The binder covers a largely helical patch of stage III sporulation protein AG, where leucines, an isoleucine, an alanine and a valine form a greasy surface with polar edges. The binder has 64 residues and two helices. All structures and binding changes here come from a computational model, and none has been measured.

Target: MLFVFAGNFNQPSKLTDEQQLANLLSEIHSVGQVQVYFHYEKSATNNGFLAVSQQQQLSGVIIVAEGAHNAHVKSLLKEAVGNVLQIPSHRIQIVPMQLKEEGK

Starting binder: QSSSISAARKKFYAKILTDFIDAIDKVIDDIENNGDDDDDKEIKEILKADKENARAMLNAILAA

Predicted structure:
């Protein structure tokens, strides 16, 4: 019980949605380290100024993952994230994370 | 309670894990039907392990 309170109390209460999704995905071994970037539709146009004040809609997602070098991992990330966020697959970018490694 | 936002995030994570497990099953099934190389067998075993890990995380989230 003592180990639980130390970990839980130190958990940030203000993690962004990107950080929480990244943390969750990074627990999956084939995915590895993950960073997630949400892009929200925000219009500078005044064509629909009420729509701007109401538009905090997710319009795109960039996922940078170590496992995205593998085409199967890339495909499963795009499918799972797209289904959860209800985002078309062409608005989801899966990018392999570049590691600082010698040789390759 | 009514002021806890962790319940909403818990549901969000459970949905991600459920969809991820389903996506893993589809990729494994595709490999089994179309793939027969040693590389395909290797990634299939990794994905099976990842499915079990995701299922364990889902169970832990739902039990909490």
């Amino acid at each position: 019980m003592l180990f639980v309170f130390a970990g839980n109390f130190n958990q940030p209460s203000k993690l962004t949605d990107e950080q929480q999704l990244a943390n969750l995905l990074s627990e999956i071994h084939s995915v590895g380290q993950v960073q997630v970037y949400f892009h929200y539709e925000k219009s500078a146009t005044n064509n629909g100024f009420l729509a701007v004040s109401q538009q905090q809609q997710l319009s795109g997602v960039i996922i940078v993952a170590e496992g995205a070098h593998n085409a199967h991992v890339k495909s499963l990330l795009k499918e799972a994230v797209g289904n959860v966020l209800q985002i078309p697959s062409h608005r989801i970018q899966i990018v392999p994370m570049q590691l600082k490694e010698e040789g390759k | 309670q009514s002021s806890s936002i962790s319940a909403a995030r818990k549901k969000f994570y459970a949905k991600i894990l459920t969809d991820f497990i389903d996506a893993i099953d589809k990729v494994i099934d595709d490999i089994e039907n179309n793939g027969d190389d040693d590389d395909d067998k290797e990634i299939k075993e990794i994905l099976k392990a990842d499915k079990e890990n995701a299922r364990a995380m889902l169970n832990a989230i739902l039990a909490a």

The binder's first helix lies across the greasy surface, while its second meets target residues Glu27 to Ser30. Each candidate makes swaps in the binder and is compared with the parent, the best design so far.

Does a candidate with arginine 9 to asparagine and isoleucine 24 to alanine retain less affinity than the parent? No, it is predicted to retain about the same, and the parent stays. Position 9 loses its hydrogen bond to target Gln20, while position 24 only grazes target Leu76 either way. A new hydrogen bond from binder Asp40 to target His72 may compensate.

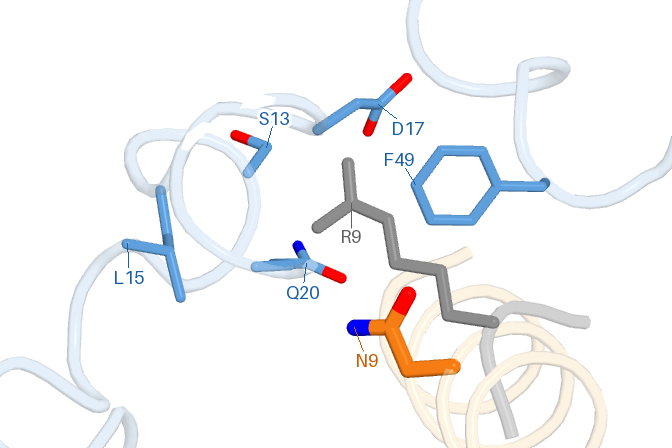
Arginine 9 to asparagine near target Leu15 and Gln20, with the old side chain gray, the new one orange and the target's residues blue. Dashes in these pictures mark polar contacts in a single prediction; the text counts only contacts that most of the models share.

How do arginine 9 to glutamine, isoleucine 31 to valine, aspartate 40 to tyrosine and aspartate 50 to phenylalanine affect the bound state? They are predicted to destabilise it and are dropped. The model cannot place this candidate reliably. One plausible cause is that phenylalanine cannot reproduce binder Asp50's hydrogen bonds to target His29 and Ser30.

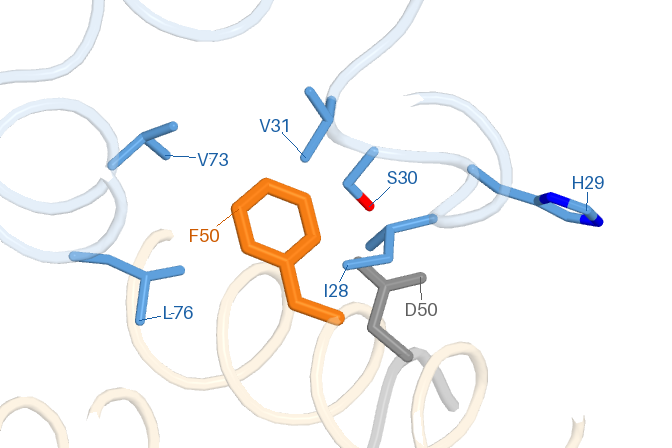
Aspartate 50 to phenylalanine beside target Ile28, His29 and Ser30.

Would I regret ordering lysine 15 to arginine with phenylalanine 20 to tryptophan? Probably, since predicted binding worsens, so the parent stays. No dependable pose emerges. Binder Lys15 rested on target Val84, and binder Phe20 sat among target Ile28, Leu76 and Ala80, where tryptophan may be too bulky.

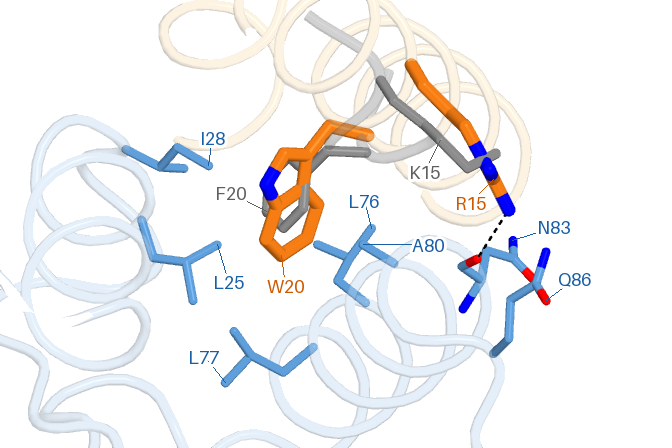
Phenylalanine 20 to tryptophan and lysine 15 to arginine, with target Ile28, Leu76, Ala80 and Asn83.

Do phenylalanine 12 to tyrosine and aspartate 40 to serine improve recognition of the target? No, predicted recognition worsens, and neither is kept. The binding arrangement becomes uncertain. Binder Phe12 lay against target Val84 and Leu85, greasy neighbours that may not welcome a hydroxyl, though the other swap could also contribute.

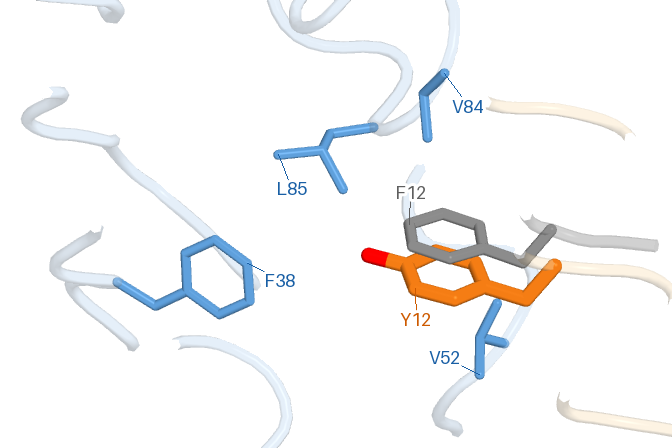
Phenylalanine 12 to tyrosine near target Val84 and Leu85.

Does isoleucine 16 to valine leave the binder with less affinity? No, it is predicted to hold more, and this becomes the parent. Valine touches the same target residues, Leu21, Leu24 and Val84. Being one carbon smaller, it may let the helix settle differently: binder Asp19 gains a hydrogen bond to target Val84's backbone, and binder Ala23 shifts from target Leu76 to Ala80.

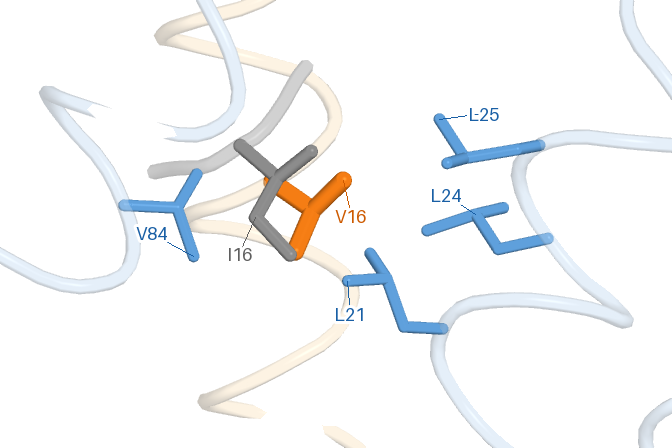
Isoleucine 16 to valine among target Leu21, Leu24 and Val84.

What do alanine 23 to leucine and isoleucine 31 to valine do to the bound state? They destabilise it in the model and are discarded. The candidate has no clear placement. Leucine may crowd target Glu79 and Ala80, where alanine fitted, or the shorter residue 31 may lose its hold on target His72.

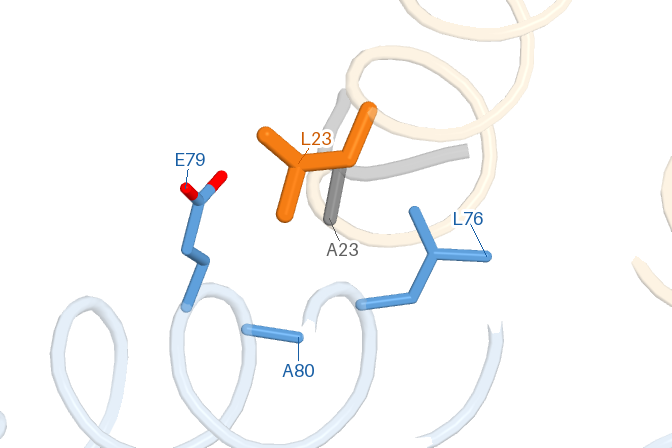
Alanine 23 to leucine beside target Leu76, Glu79 and Ala80.

Are aspartate 19 to alanine and alanine 23 to valine swaps I'd regret ordering? No, predicted binding improves, and both join the parent. Binder Val23 reaches target Leu76 as well as Glu79 and Ala80. Position 19 gives up its hydrogen bond to target Val84's backbone, but binder Lys15 makes one instead. Fuller packing and less charge beside a greasy surface could both help.

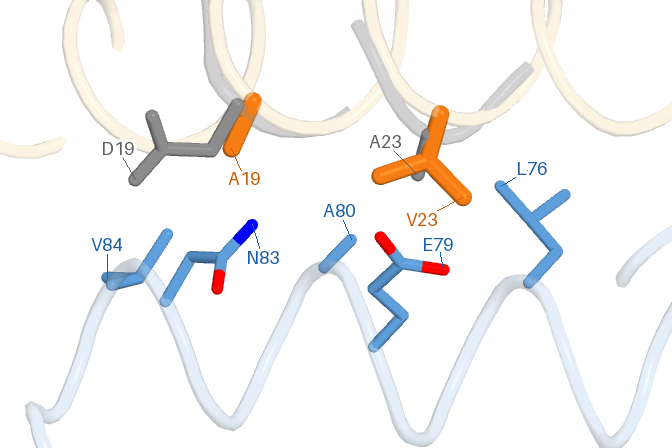
Alanine 23 to valine and aspartate 19 to alanine along target Leu76, Glu79, Ala80 and Val84.

Is recognition improved by phenylalanine 12 to valine and aspartate 40 to alanine? No, it is predicted to be far worse, so both are rejected. No convincing complex forms in the model. The swaps remove a ring that covered target Leu21 and Val84 and a hydrogen bond to target His72, probably loosening both ends of the interface.

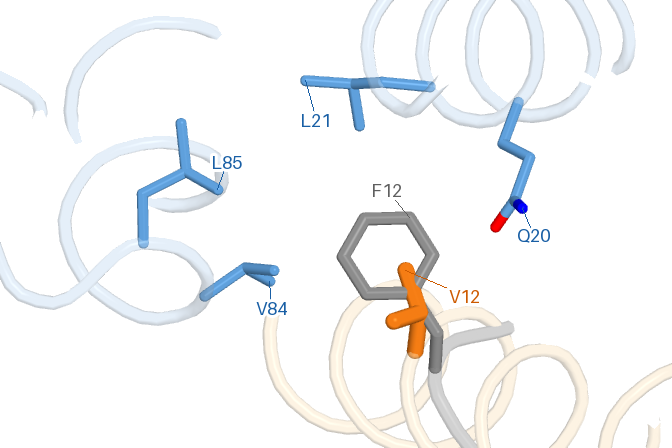
Phenylalanine 12 to valine near target Leu21 and Val84.

Is less affinity retained with tyrosine 13 to leucine, phenylalanine 20 to leucine, isoleucine 24 to alanine and isoleucine 43 to methionine? Yes, less is predicted, and the parent stands. Position 13 loses target Gln20, position 20 loses target Leu77, position 24 pulls back from target Leu76, and position 43 moves from target Asn70 to Val73. Binder Lys15's hydrogen bond also goes. Small losses may be adding up.

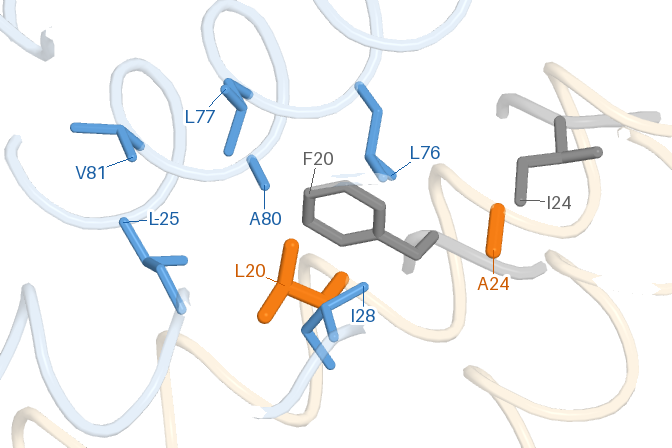
Phenylalanine 20 to leucine and isoleucine 24 to alanine near target Ile28, Leu76 and Leu77.

How does the bound state respond to leucine 17 to valine, alanine 19 to serine, isoleucine 31 to valine and isoleucine 43 to threonine? It is predicted to be greatly destabilised, and nothing carries forward. The pose is unresolved. Three swaps shorten greasy side chains that touched target Leu24, His72 and Asn70, which plausibly thins the packing.

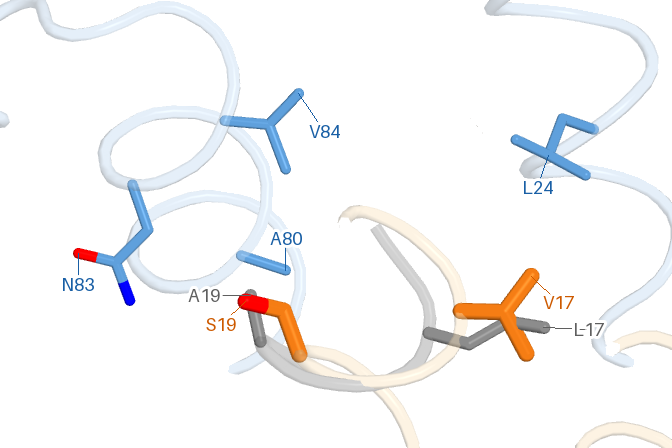
Alanine 19 to serine and leucine 17 to valine, with target Leu24, Ala80 and Val84.

Would I regret ordering arginine 9 to glutamine, phenylalanine 12 to methionine, alanine 19 to glycine and isoleucine 24 to valine? Probably, as predicted binding is far worse, leaving the parent in place. The model finds no trustworthy fit. Binder Arg9 had hydrogen-bonded to target Ser13 and Gln20. Losing it and the Phe12 ring may unseat the binder's first helix, which glycine could also weaken.

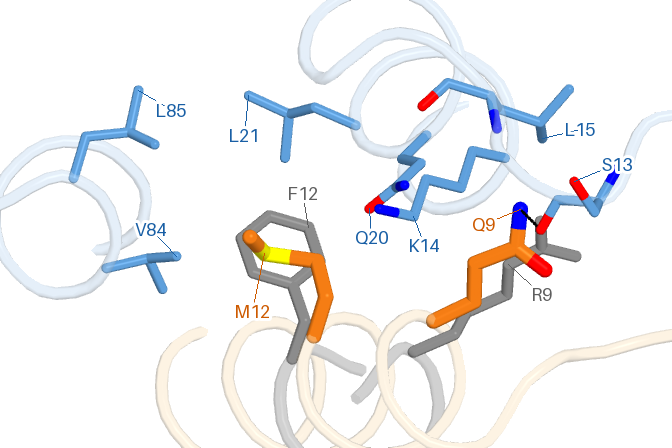
Arginine 9 to glutamine and phenylalanine 12 to methionine near target Ser13, Gln20, Leu21 and Val84.

Do tyrosine 13 to alanine, phenylalanine 20 to leucine, valine 27 to isoleucine and asparagine 53 to histidine confer better recognition? Yes, predicted recognition improves, making this the parent. Binder Ile27 adds target Leu76 to its His72 contact, and binder His53 both hydrogen-bonds to and rests against target Glu27. As position 13 shrinks, binder Phe12 gains target Leu24. Leucine at 20 also appeared in a weaker-predicted candidate, so the credit belongs to the combination.

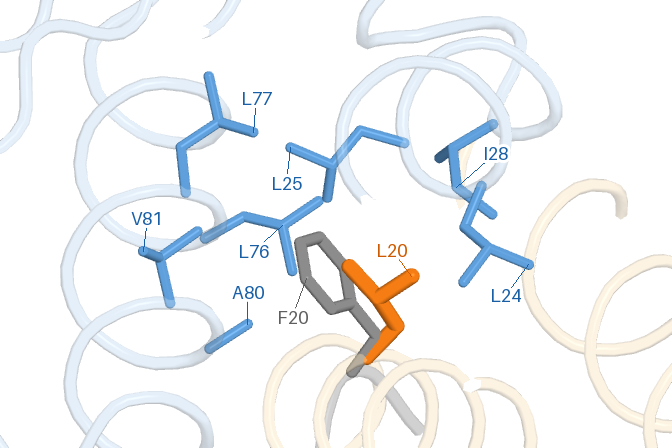
Phenylalanine 20 to leucine among target Leu25, Ile28, Leu76 and Ala80.

Does affinity drop with arginine 9 to leucine, phenylalanine 12 to glutamine, alanine 19 to valine and aspartate 39 to glutamate? Yes, the model expects less, and the parent stays. Binder Phe12 covered target Gln20, Leu21, Leu24 and Val84, whereas glutamine only brushes Gln20. That loss, with position 9 leaving target Leu15, seems to outweigh binder Val19's added contacts with target Asn83 and Val84.

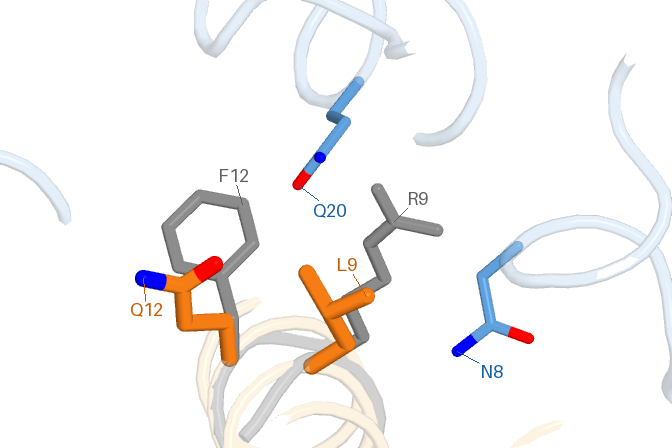
Phenylalanine 12 to glutamine and arginine 9 to leucine near target Asn8 and Gln20, with the old binder laid onto the new pose.

How would you characterise the impact of alanine 19 to tyrosine, isoleucine 24 to proline, isoleucine 31 to glutamate and isoleucine 43 to valine? The modelled bound state is greatly destabilised, and all four are abandoned. No credible pose remains. Proline probably disrupts the binder's helix, tyrosine may crowd target Ala80, and glutamate replaces a greasy contact with target His72.

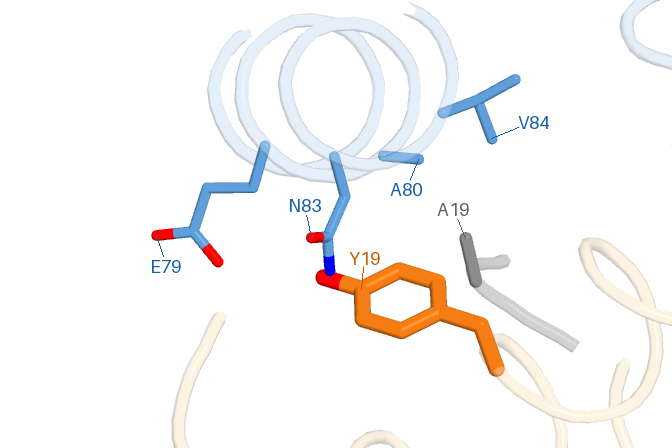
Alanine 19 to tyrosine near target Ala80, Asn83 and Val84, with the candidate laid onto the parent's pose.

Is a candidate with leucine 17 to glutamine, lysine 26 to aspartate, isoleucine 43 to phenylalanine and methionine 57 to phenylalanine one I'd regret? Probably, because predicted binding worsens, so it is set aside. A salt bridge with target Glu79 gives way to two nearby negative charges. That likely costs more than binder Phe43 gains by reaching target Ser30 and Val73.

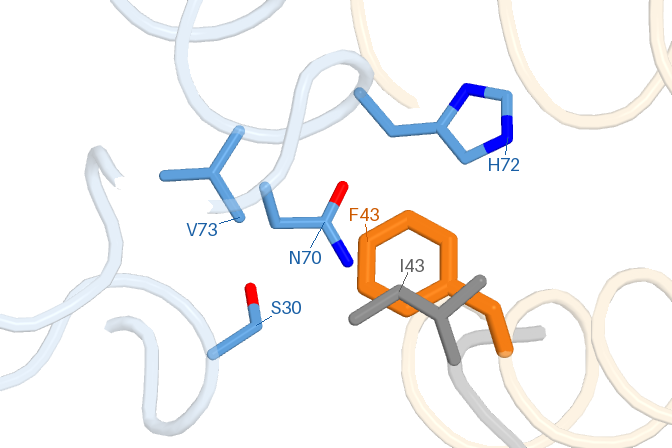
Isoleucine 43 to phenylalanine among target Ser30, Asn70, His72 and Val73.

Does recognition improve with valine 16 to isoleucine, valine 23 to alanine, lysine 26 to arginine and lysine 51 to arginine? No, it is predicted to be about the same, and the parent remains. Binder Arg26 preserves the salt bridge to target Glu79. Position 16 gains target Gln20, while position 23 loses target Ala80 and binder Phe12 loses target Leu21 and Leu24. Undoing two earlier swaps costs little here, suggesting their value depends on context.

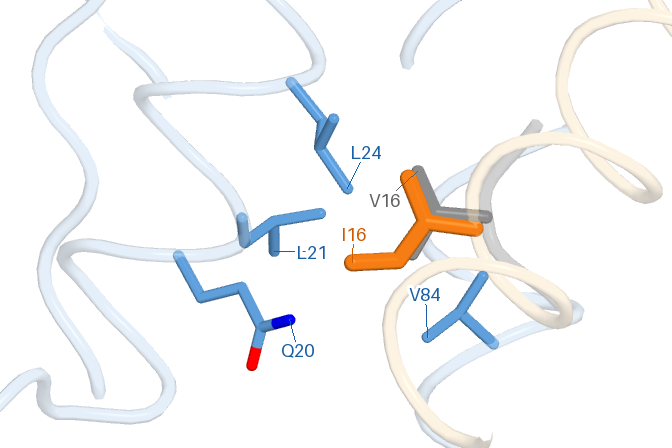
Valine 16 to isoleucine beside target Gln20, Leu21, Leu24 and Val84.

Is less affinity retained with lysine 26 to arginine, glycine 35 to serine, aspartate 37 to serine and isoleucine 43 to methionine? No, more is predicted, and all four are kept. Binder Arg26 still pairs with target Glu79, binder Met43 still touches target Asn70 and His72, and the loop serines make no steady target contact. Binder Arg9 regains target Gln20, but the contacts do little to explain the gain.

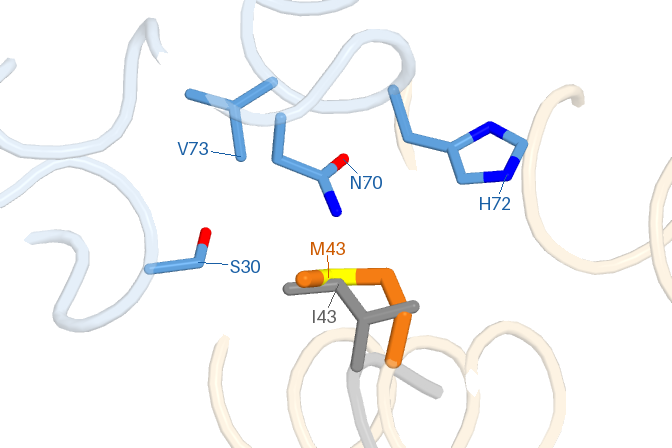
Isoleucine 43 to methionine near target Asn70 and His72.

That candidate is the best overall, with a confidently modelled interface and predicted binding far better than the starting binder's.

Final binder: QSSSISAARKKFAAKVLTALIDVIDRIIDDIENNSDSDDDKEMKEILKADKEHARAMLNAILAA

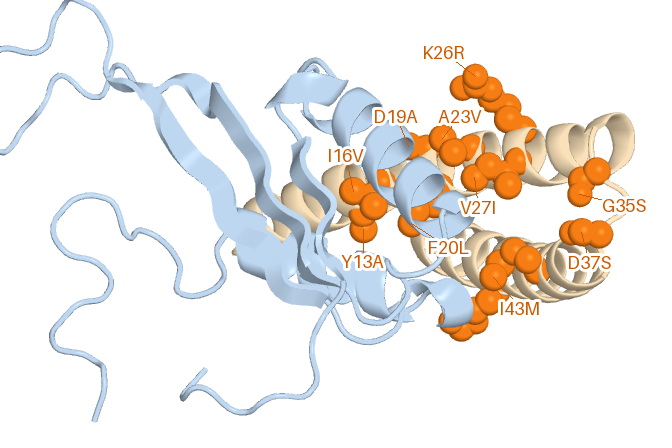
The final complex, with the target pale blue, the binder pale orange and side chains that differ from the start as orange spheres.

The predictions favor a greasy stripe along the binder's first helix. Phe12 and Val16 cover target Leu21, Leu24 and Val84. Small Ala19 and medium-sized Leu20 and Val23 fit around target Ala80, and isoleucines at 24, 27 and 31 continue over target Leu76 and His72. At the edges, the predictions favor a positive residue at binder position 26 for target Glu79, and hydrogen bonds from binder Asp40 to target His72, binder Asp50 to target His29 and Ser30, and binder His53 to target Glu27.

Most swaps came in groups, so the cautions are inferences. Every candidate that replaced binder Phe12 or Ile31 had worse predicted binding. The predictions also argue against large side chains at binder positions 19 and 23, tryptophan at 20, negative charge at 26, and proline or glycine within the first helix.